# A nanobody against a Corallococcus HEAT repeat protein

The surface this nanobody covers is a patch of helices and adjoining loops on a HEAT repeat domain-containing protein from an unclassified Corallococcus. Every structure and outcome here is computed, and none comes from a lab measurement.

Target: MEALASSDNNRIRDALVRWALSSEDWRPVQAECLRLLAHPDAGLRGVAAISLSHLARIHRTLDRKEVTEALQALASDPEMGGQAEMALDDIRLFIPTATAE

Starting nanobody: QVQLVESGGGLVQAGGSLRLSCAASGFIFSIGILWWYRQAPGKEREWVAAILVKAGIAWYADSVKGRFTISRDNAKNTVYLQMNSLKPEDTAVYYCNVKQRRSRRSAKDYWGQGTQVTVSA

In silico complex, binder last:
Amino acid sequence: MEALASSDNNRIRDALVRWALSSEDWRPVQAECLRLLAHPDAGLRGVAAISLSHLARIHRTLDRKEVTEALQALASDPEMGGQAEMALDDIRLFIPTATAE
Amino acid sequence: QVQLVESGGGLVQAGGSLRLSCAASGFIFSIGILWWYRQAPGKEREWVAAILVKAGIAWYADSVKGRFTISRDNAKNTVYLQMNSLKPEDTAVYYCNVKQRRSRRSAKDYWGQGTQVTVSA
Repeated sequence: MEALASSDNNRIRDALVRWALSSEDWRPVQAECLRLLAHPDAGLRGVAAISLSHLARIHRTLDRKEVTEALQALASDPEMGGQAEMALDDIRLFIPTATAE
Repeated sequence: QVQLVESGGGLVQAGGSLRLSCAASGFIFSIGILWWYRQAPGKEREWVAAILVKAGIAWYADSVKGRFTISRDNAKNTVYLQMNSLKPEDTAVYYCNVKQRRSRRSAKDYWGQGTQVTVSA
């Protein structure tokens, strides 16, 4: 039981990270990350948050409002709240908010 | 007092639909993520769906994808699970679940009492 579930989740984690690091189009990667933020496996929730950080760093853009709201929801997660906070910090760092001029 | 209350279960023929509700009350902080689980007789509890309550972003187990839809009514603090194209293997007690951080070192795991869904062939 545990071995089969762990094997599938490990494969998904690895695939998501590779995709986040290599994809030219951030939108489908973002969509999958957002979906996995609610996954019952804490490791997948954490890698989804880390992958959103990768998208922010690499592409300097993403759907900031939607992603921020999702990560703020994850910040209440007892297991992955810290990962969510780190990803929020990365978004603020790499995707500057447009200033009113 | 913090409470989660499921409702909307019942008996339905295969191919039918039901809508479950999970009403949340007594939470001091906003709910981040709400999970739906189910447990069939003699089986381990399995995850079904989840929603990031504020964002409305939902995720589904492969076994229910395309048939179940999760939604929310934040004014009523209620999350819904619309279950369509029901199959006998969907028969289970359905639970909603919220985990909430109380402090850096303390978290609370809230479960409803469950609602029975029975799908006849």

Numbering runs sequentially along each chain, with no antibody scheme. Substitutions are always in the binder, and each trial builds on the current lead. At first that is the starting nanobody, which has no reliable modelled position on the target.

## The CDR1 and CDR2 loops

Trial 1 changes glycine 32 to isoleucine, lysine 54 to leucine, isoleucine 57 to lysine and tryptophan 59 to aspartate, and predicted binding comes out weaker than for the current lead. The substitutions rearrange charge and hydrophobic bulk, but neither design docks convincingly, so contacts cannot explain the drop.

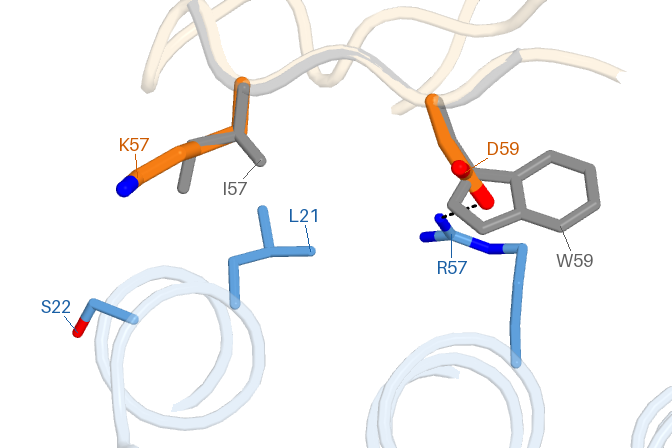
Tryptophan 59 to aspartate and isoleucine 57 to lysine near target Leu21, Ser22 and Arg57, with the old binder laid onto the new pose, old side chains gray, new ones orange and target residues blue. Each close-up shows one of several predicted models, with close polar atoms joined by dashes; some don't hold up in repeat predictions, and the text doesn't count them.

After trial 2, leucine 52 to glycine with tryptophan 59 to methionine, the binder is predicted to hold the target more loosely. Both substitutions strip hydrophobic surface from CDR2, though the placement remains too uncertain to say whether that is the cause.

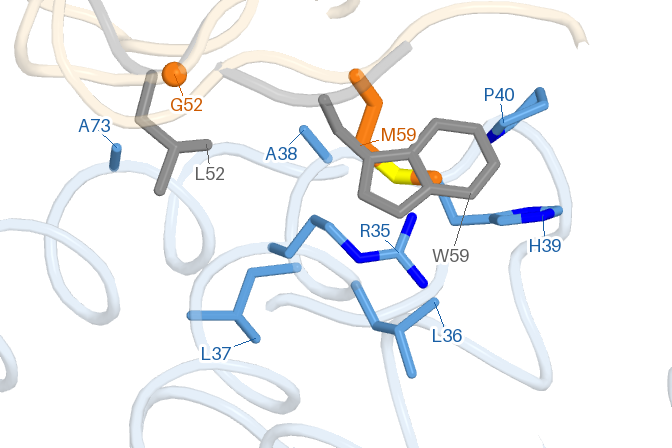
Tryptophan 59 to methionine and leucine 52 to glycine beside target Arg35 through Pro40 and Ala73.

The trial 3 variant, glycine 32 to arginine with isoleucine 57 to arginine, may well bind less tightly, going by the prediction. It adds positive charge to both loops, with no dependable contacts to interpret.

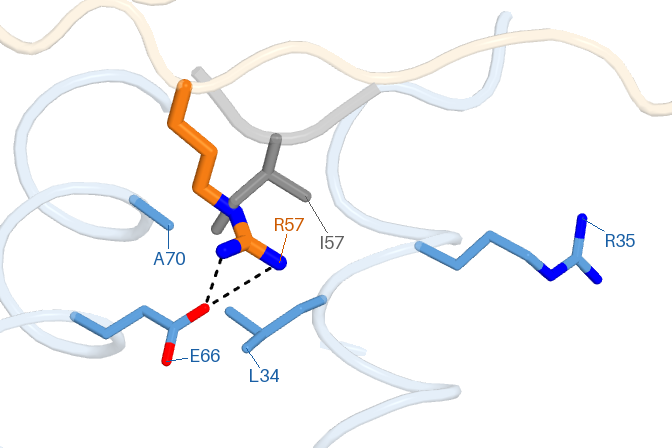
Isoleucine 57 to arginine near target Leu34, Arg35, Glu66 and Ala70.

In trial 4, the binder with isoleucine 33 to valine is expected to bind less avidly than the current lead. This shortens a CDR1 side chain by one carbon, and the docking stays unresolved.

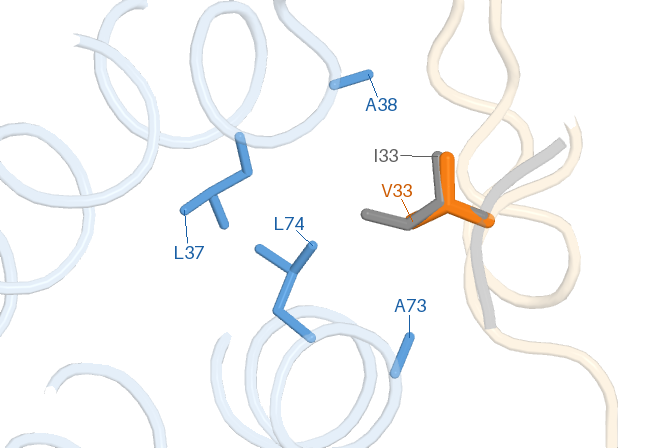
Isoleucine 33 to valine near target Leu37, Ala38, Ala73 and Leu74.

With trial 5, which takes alanine 50 to threonine, leucine 52 to tryptophan, lysine 54 to asparagine and alanine 58 to aspartate, computed binding comes out weaker. This reworking of CDR2 yields no trustworthy interface either, so the starting nanobody remains the current lead.

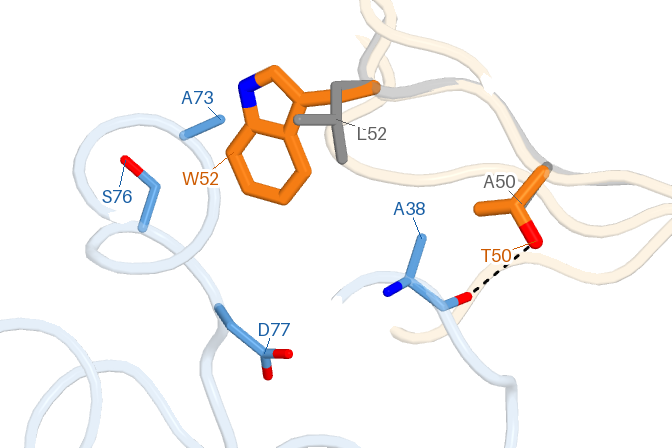
Leucine 52 to tryptophan and alanine 50 to threonine near target Ala38, Ala73, Ser76 and Asp77, with the old binder laid onto the new pose.

After trial 6, leucine 52 to isoleucine, the binder is predicted to hold on more tightly. A definite pose appears, with Ile52 resting on target Leu37, Ala38, Ala70 and Ala73. Alanines leave room for a hydrophobic side chain to lie close to a helix. Leucine and isoleucine are the same size, so the likely difference is shape: isoleucine branches nearer the backbone, which may suit this shallow patch. This variant becomes the current lead.

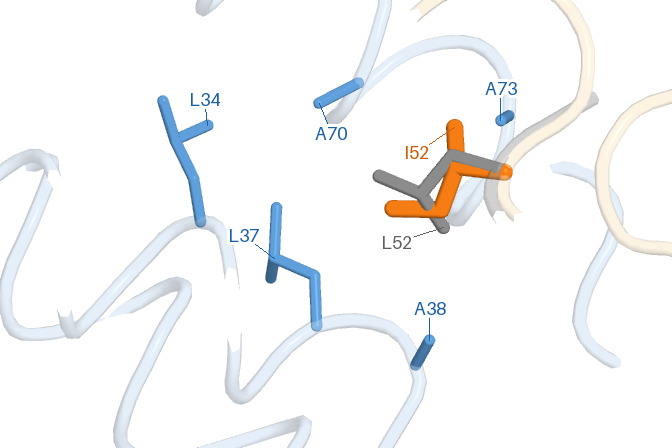
Leucine 52 to isoleucine among target Leu34, Leu37, Ala38, Ala70 and Ala73.

## The rim of the interface and CDR3

Trial 7 combines isoleucine 31 to threonine, alanine 55 to valine, tryptophan 59 to aspartate and alanine 107 to serine, and the prediction is that it may well bind far more tightly. Trp59 lay across target Arg35, Leu36, Ala38 and His39, whereas Asp59 touches just Arg35 and forms a salt bridge with it. Val55 reaches target Glu66 and Glu69, where alanine made no lasting contact. Thr31 grazes target Gln72, Ala73 and Ser76, and Ser107 keeps the existing contact with target Pro78.

Meanwhile, binder Ile33 and Ala50 settle against target Ala38, and binder Trp35 hydrogen bonds to its backbone. Removing the bulky Trp59 may let them approach, but no substitution can be credited alone. All four carry forward into the current lead.

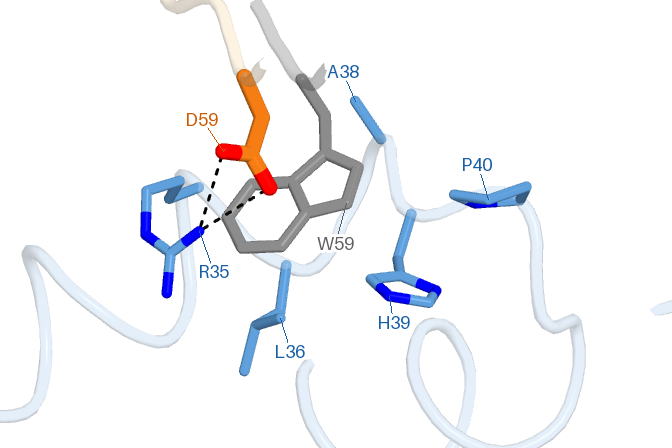
Tryptophan 59 to aspartate beside target Arg35, Leu36, Ala38, His39 and Pro40.

In trial 8, the binder with isoleucine 33 to methionine, tryptophan 35 to tyrosine, isoleucine 57 to tyrosine and arginine 101 to asparagine is expected to bind far less avidly. It no longer docks reliably, and each replaced residue had a job. Ile33 sat on target Ala38, Ala73 and Leu74, Trp35 on Ala38 and Arg45, and Ile57 on Leu34 and Glu66. Binder Arg101 lay along target Ser76, Pro78 and Gly81, hydrogen bonding to the backbone at Ala75 and Ser76. Any of these losses could contribute.

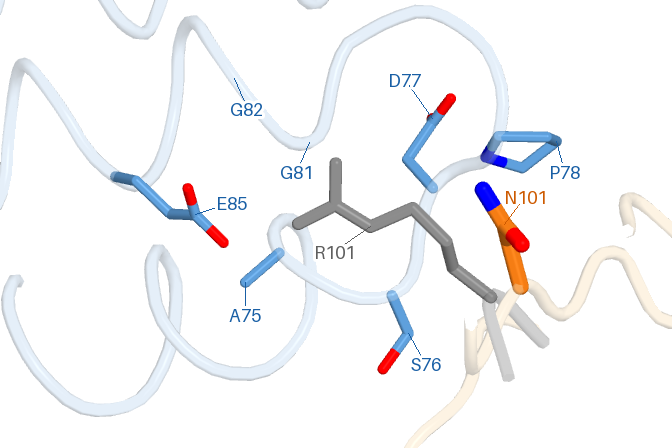
Arginine 101 to asparagine beside target Ala75 through Pro78, Gly81, Gly82 and Glu85.

With trial 9, glycine 32 to glutamine, isoleucine 52 to tryptophan, lysine 99 to arginine and arginine 101 to lysine, predicted binding comes out much weaker. The pose again becomes uncertain. Tryptophan may be too large for Ile52's place on target Ala38 and Ala70. The CDR3 substitutions keep their positive charge but alter the shapes that met target Pro78, and the effects cannot be separated.

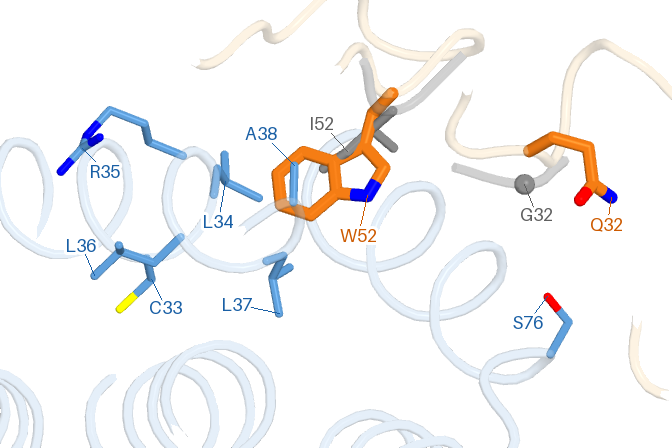
Isoleucine 52 to tryptophan and glycine 32 to glutamine near target Cys33 through Ala38 and Ser76.

After trial 10, glycine 32 to arginine, isoleucine 52 to valine, valine 55 to proline and serine 107 to threonine, the modelled hold is looser than the current lead's. Arg32 gains a hydrogen bond to target Ser76, Pro55 adds target Ala70 to the two glutamates, and Thr107 stays on target Pro78. However, the shorter Val52 keeps Ala70 but loses Ala38, and binder Arg101 loses its backbone hydrogen bond with target Ser76 and its packing on Ser76 and Gly81. These losses plausibly outweigh the gains.

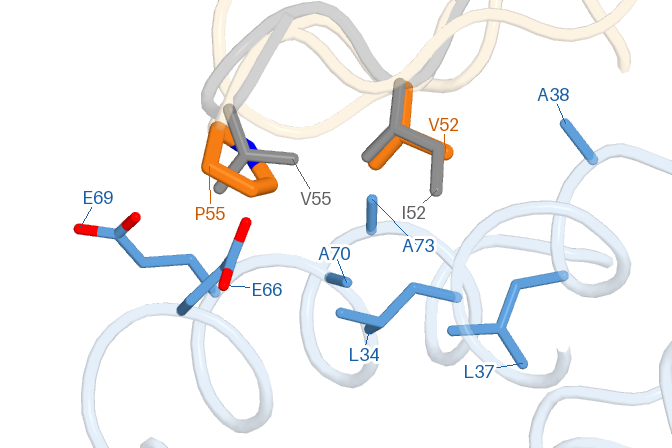
Isoleucine 52 to valine and valine 55 to proline near target Leu37, Ala38, Glu66, Glu69, Ala70 and Ala73.

Taken alone, arginine 102 to leucine in trial 11 may well leave predicted binding about as tight as before. Neither side chain makes a consistent target contact, which probably explains the tolerance. Binder Val55 slips off target Glu66 at no evident cost. The current lead keeps Arg102.

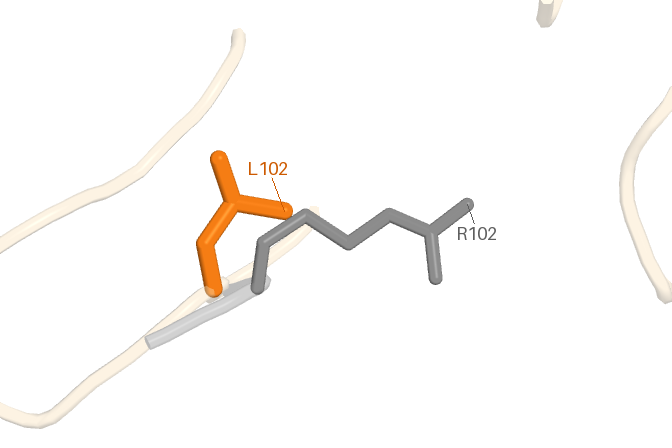
Arginine 102 to leucine, with no target residue close enough to be drawn.

## Around the target's Ala38

In trial 12, the binder with glycine 32 to serine, isoleucine 33 to valine, isoleucine 52 to serine and alanine 58 to methionine is expected to bind far less avidly. No convincing pose remains. Gly32 and Ala58 only brushed the target, while the two isoleucines together covered its Ala38, Ala70, Ala73 and Leu74. Shrinking both and making one polar is a likely cause, though not an isolated one.

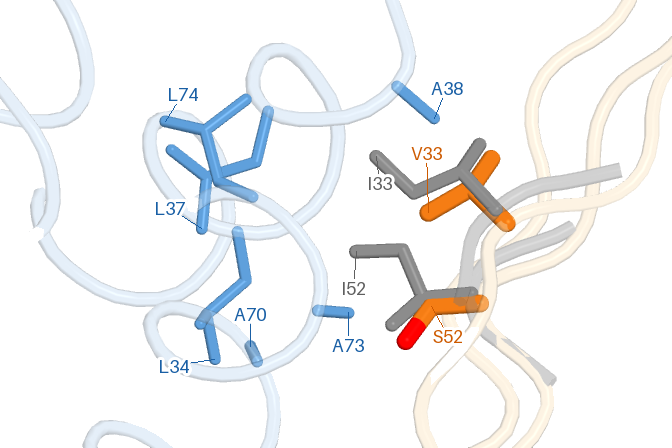
Isoleucine 33 to valine and isoleucine 52 to serine near target Leu37, Ala38, Ala70, Ala73 and Leu74, with the variant laid onto the earlier design's pose.

With trial 13, isoleucine 33 to phenylalanine and isoleucine 57 to leucine, computed binding comes out far weaker. Both positions stay hydrophobic, yet the docking becomes unreliable. The ring may not fit Ile33's place against target Ala38, Ala73 and Leu74, or leucine may fail to reproduce Ile57's fit on Leu34 and Glu66. Hydrophobicity alone appears insufficient.

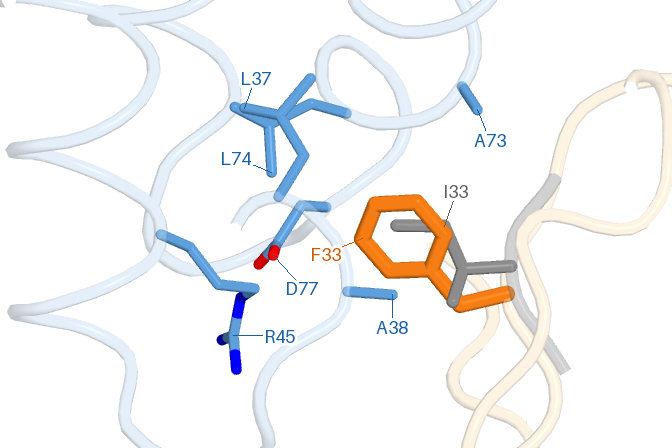
Isoleucine 33 to phenylalanine near target Leu37, Ala38, Arg45, Ala73, Leu74 and Asp77.

After trial 14, glycine 32 to tyrosine with aspartate 59 to proline, the binder is predicted to hold on more tightly. Tyr32 lies against target Ser76, where glycine only skimmed Ala73. Pro59 gives up the salt bridge with target Arg35 and sits on Ala38 instead. Binder Trp35 trades its backbone hydrogen bond for packing across target Ala38, His39 and Pro40, while binder Ala50 leaves Ala38 and Ile57 leaves Glu66.

Close packing seems to more than repay the lost polar contacts, perhaps because those must compete with water. Both substitutions enter the current lead, with their separate shares unknown.

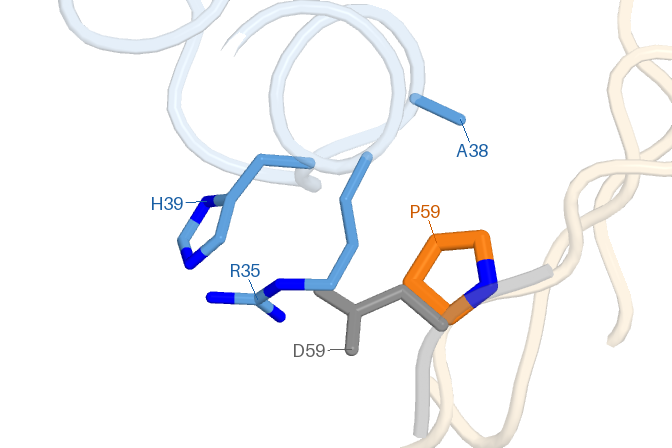
Aspartate 59 to proline beside target Arg35, Ala38 and His39.

Taken alone, the trial 15 substitution, tryptophan 35 to phenylalanine, may well bind less tightly in the prediction. Trp35 spans target Ala38, His39, Pro40 and Arg45, whereas Phe35 only grazes the first three and misses Arg45. Binder Ala50 regains Ala38, but that apparently cannot replace the reach of the larger ring system.

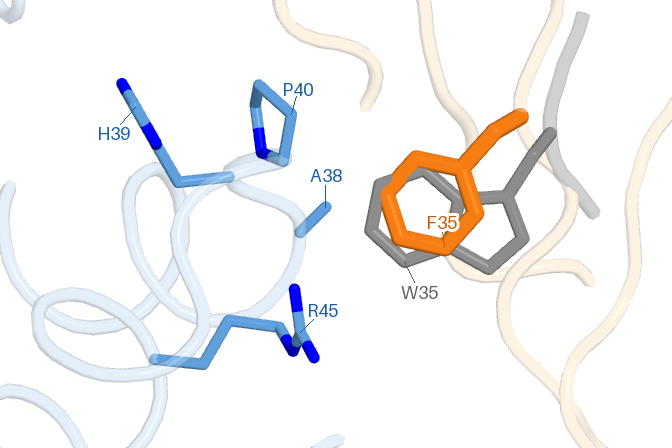
Tryptophan 35 to phenylalanine against target Ala38, His39, Pro40 and Arg45.

In trial 16, the binder with isoleucine 52 to alanine is expected to bind far less avidly. Ala52 loses target Ala38 and Ala70 and only just reaches Ala73. Binder Val55 picks up Ala70, but a methyl group probably leaves too much of the patch unfilled.

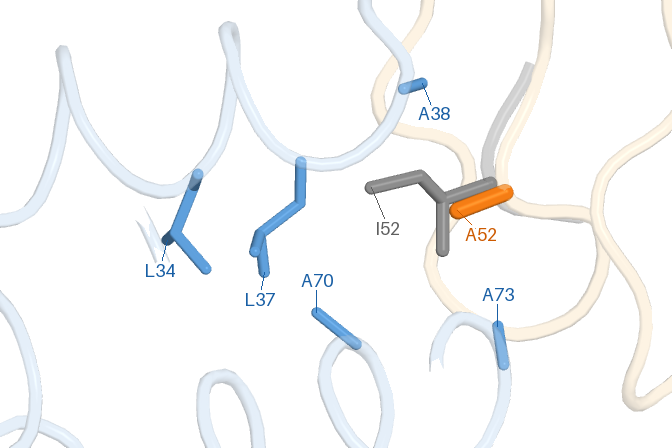
Isoleucine 52 to alanine among target Leu34, Leu37, Ala38, Ala70 and Ala73.

## What this target wants

The best design comes from trial 14, with a confidently modelled interface and far stronger predicted binding than the start. It carries Thr31, Tyr32, Ile52, Val55, Pro59 and Ser107.

Final nanobody: QVQLVESGGGLVQAGGSLRLSCAASGFIFSTYILWWYRQAPGKEREWVAAIIVKVGIAPYADSVKGRFTISRDNAKNTVYLQMNSLKPEDTAVYYCNVKQRRSRRSSKDYWGQGTQVTVSA

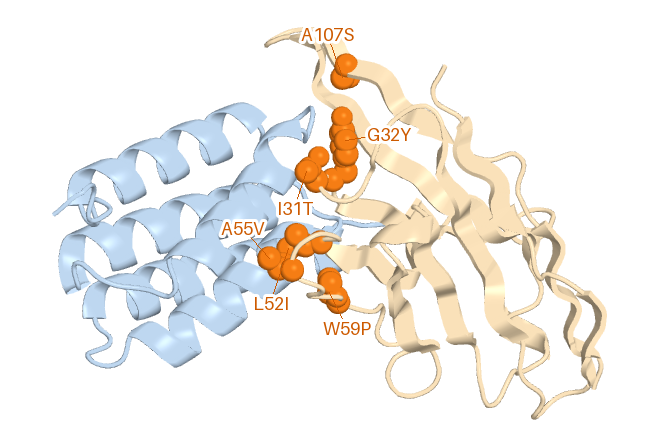
The whole final complex, with the target pale blue, the binder pale orange and side chains that differ from the start as orange spheres.

The predictions favor closely fitted hydrophobic side chains around target Ala38, Ala70 and Ala73. Single substitutions give the clearest evidence: binder position 52 prefers isoleucine to leucine or alanine, and position 35 prefers tryptophan to phenylalanine. Ile33 on target Ala38, Ala73 and Leu74 and Ile57 on target Leu34 also look worth keeping, though that evidence comes mostly from combinations.

Around this center, the favored design puts Pro59 on target Ala38, framework Trp47 on Pro40, Tyr32 on Ser76, Lys54 on Glu69, and Val55 on Glu66 and Glu69. In CDR3, Lys99 and Ser107 meet target Pro78. Binder Arg101 runs along target Ser76 through Pro78 and Gly81, with a backbone hydrogen bond to Ser76 and a salt bridge to Glu85, while its neighbor at 102 tolerates leucine.

The predictions argue against shrinking positions 35 and 52 and, less directly, against aromatic rings at 33 or 52 and replacing Arg101. They do not require a salt bridge to target Arg35, and they favor side-chain shapes that fit the alanine-rich patch over simply adding bulk or charge.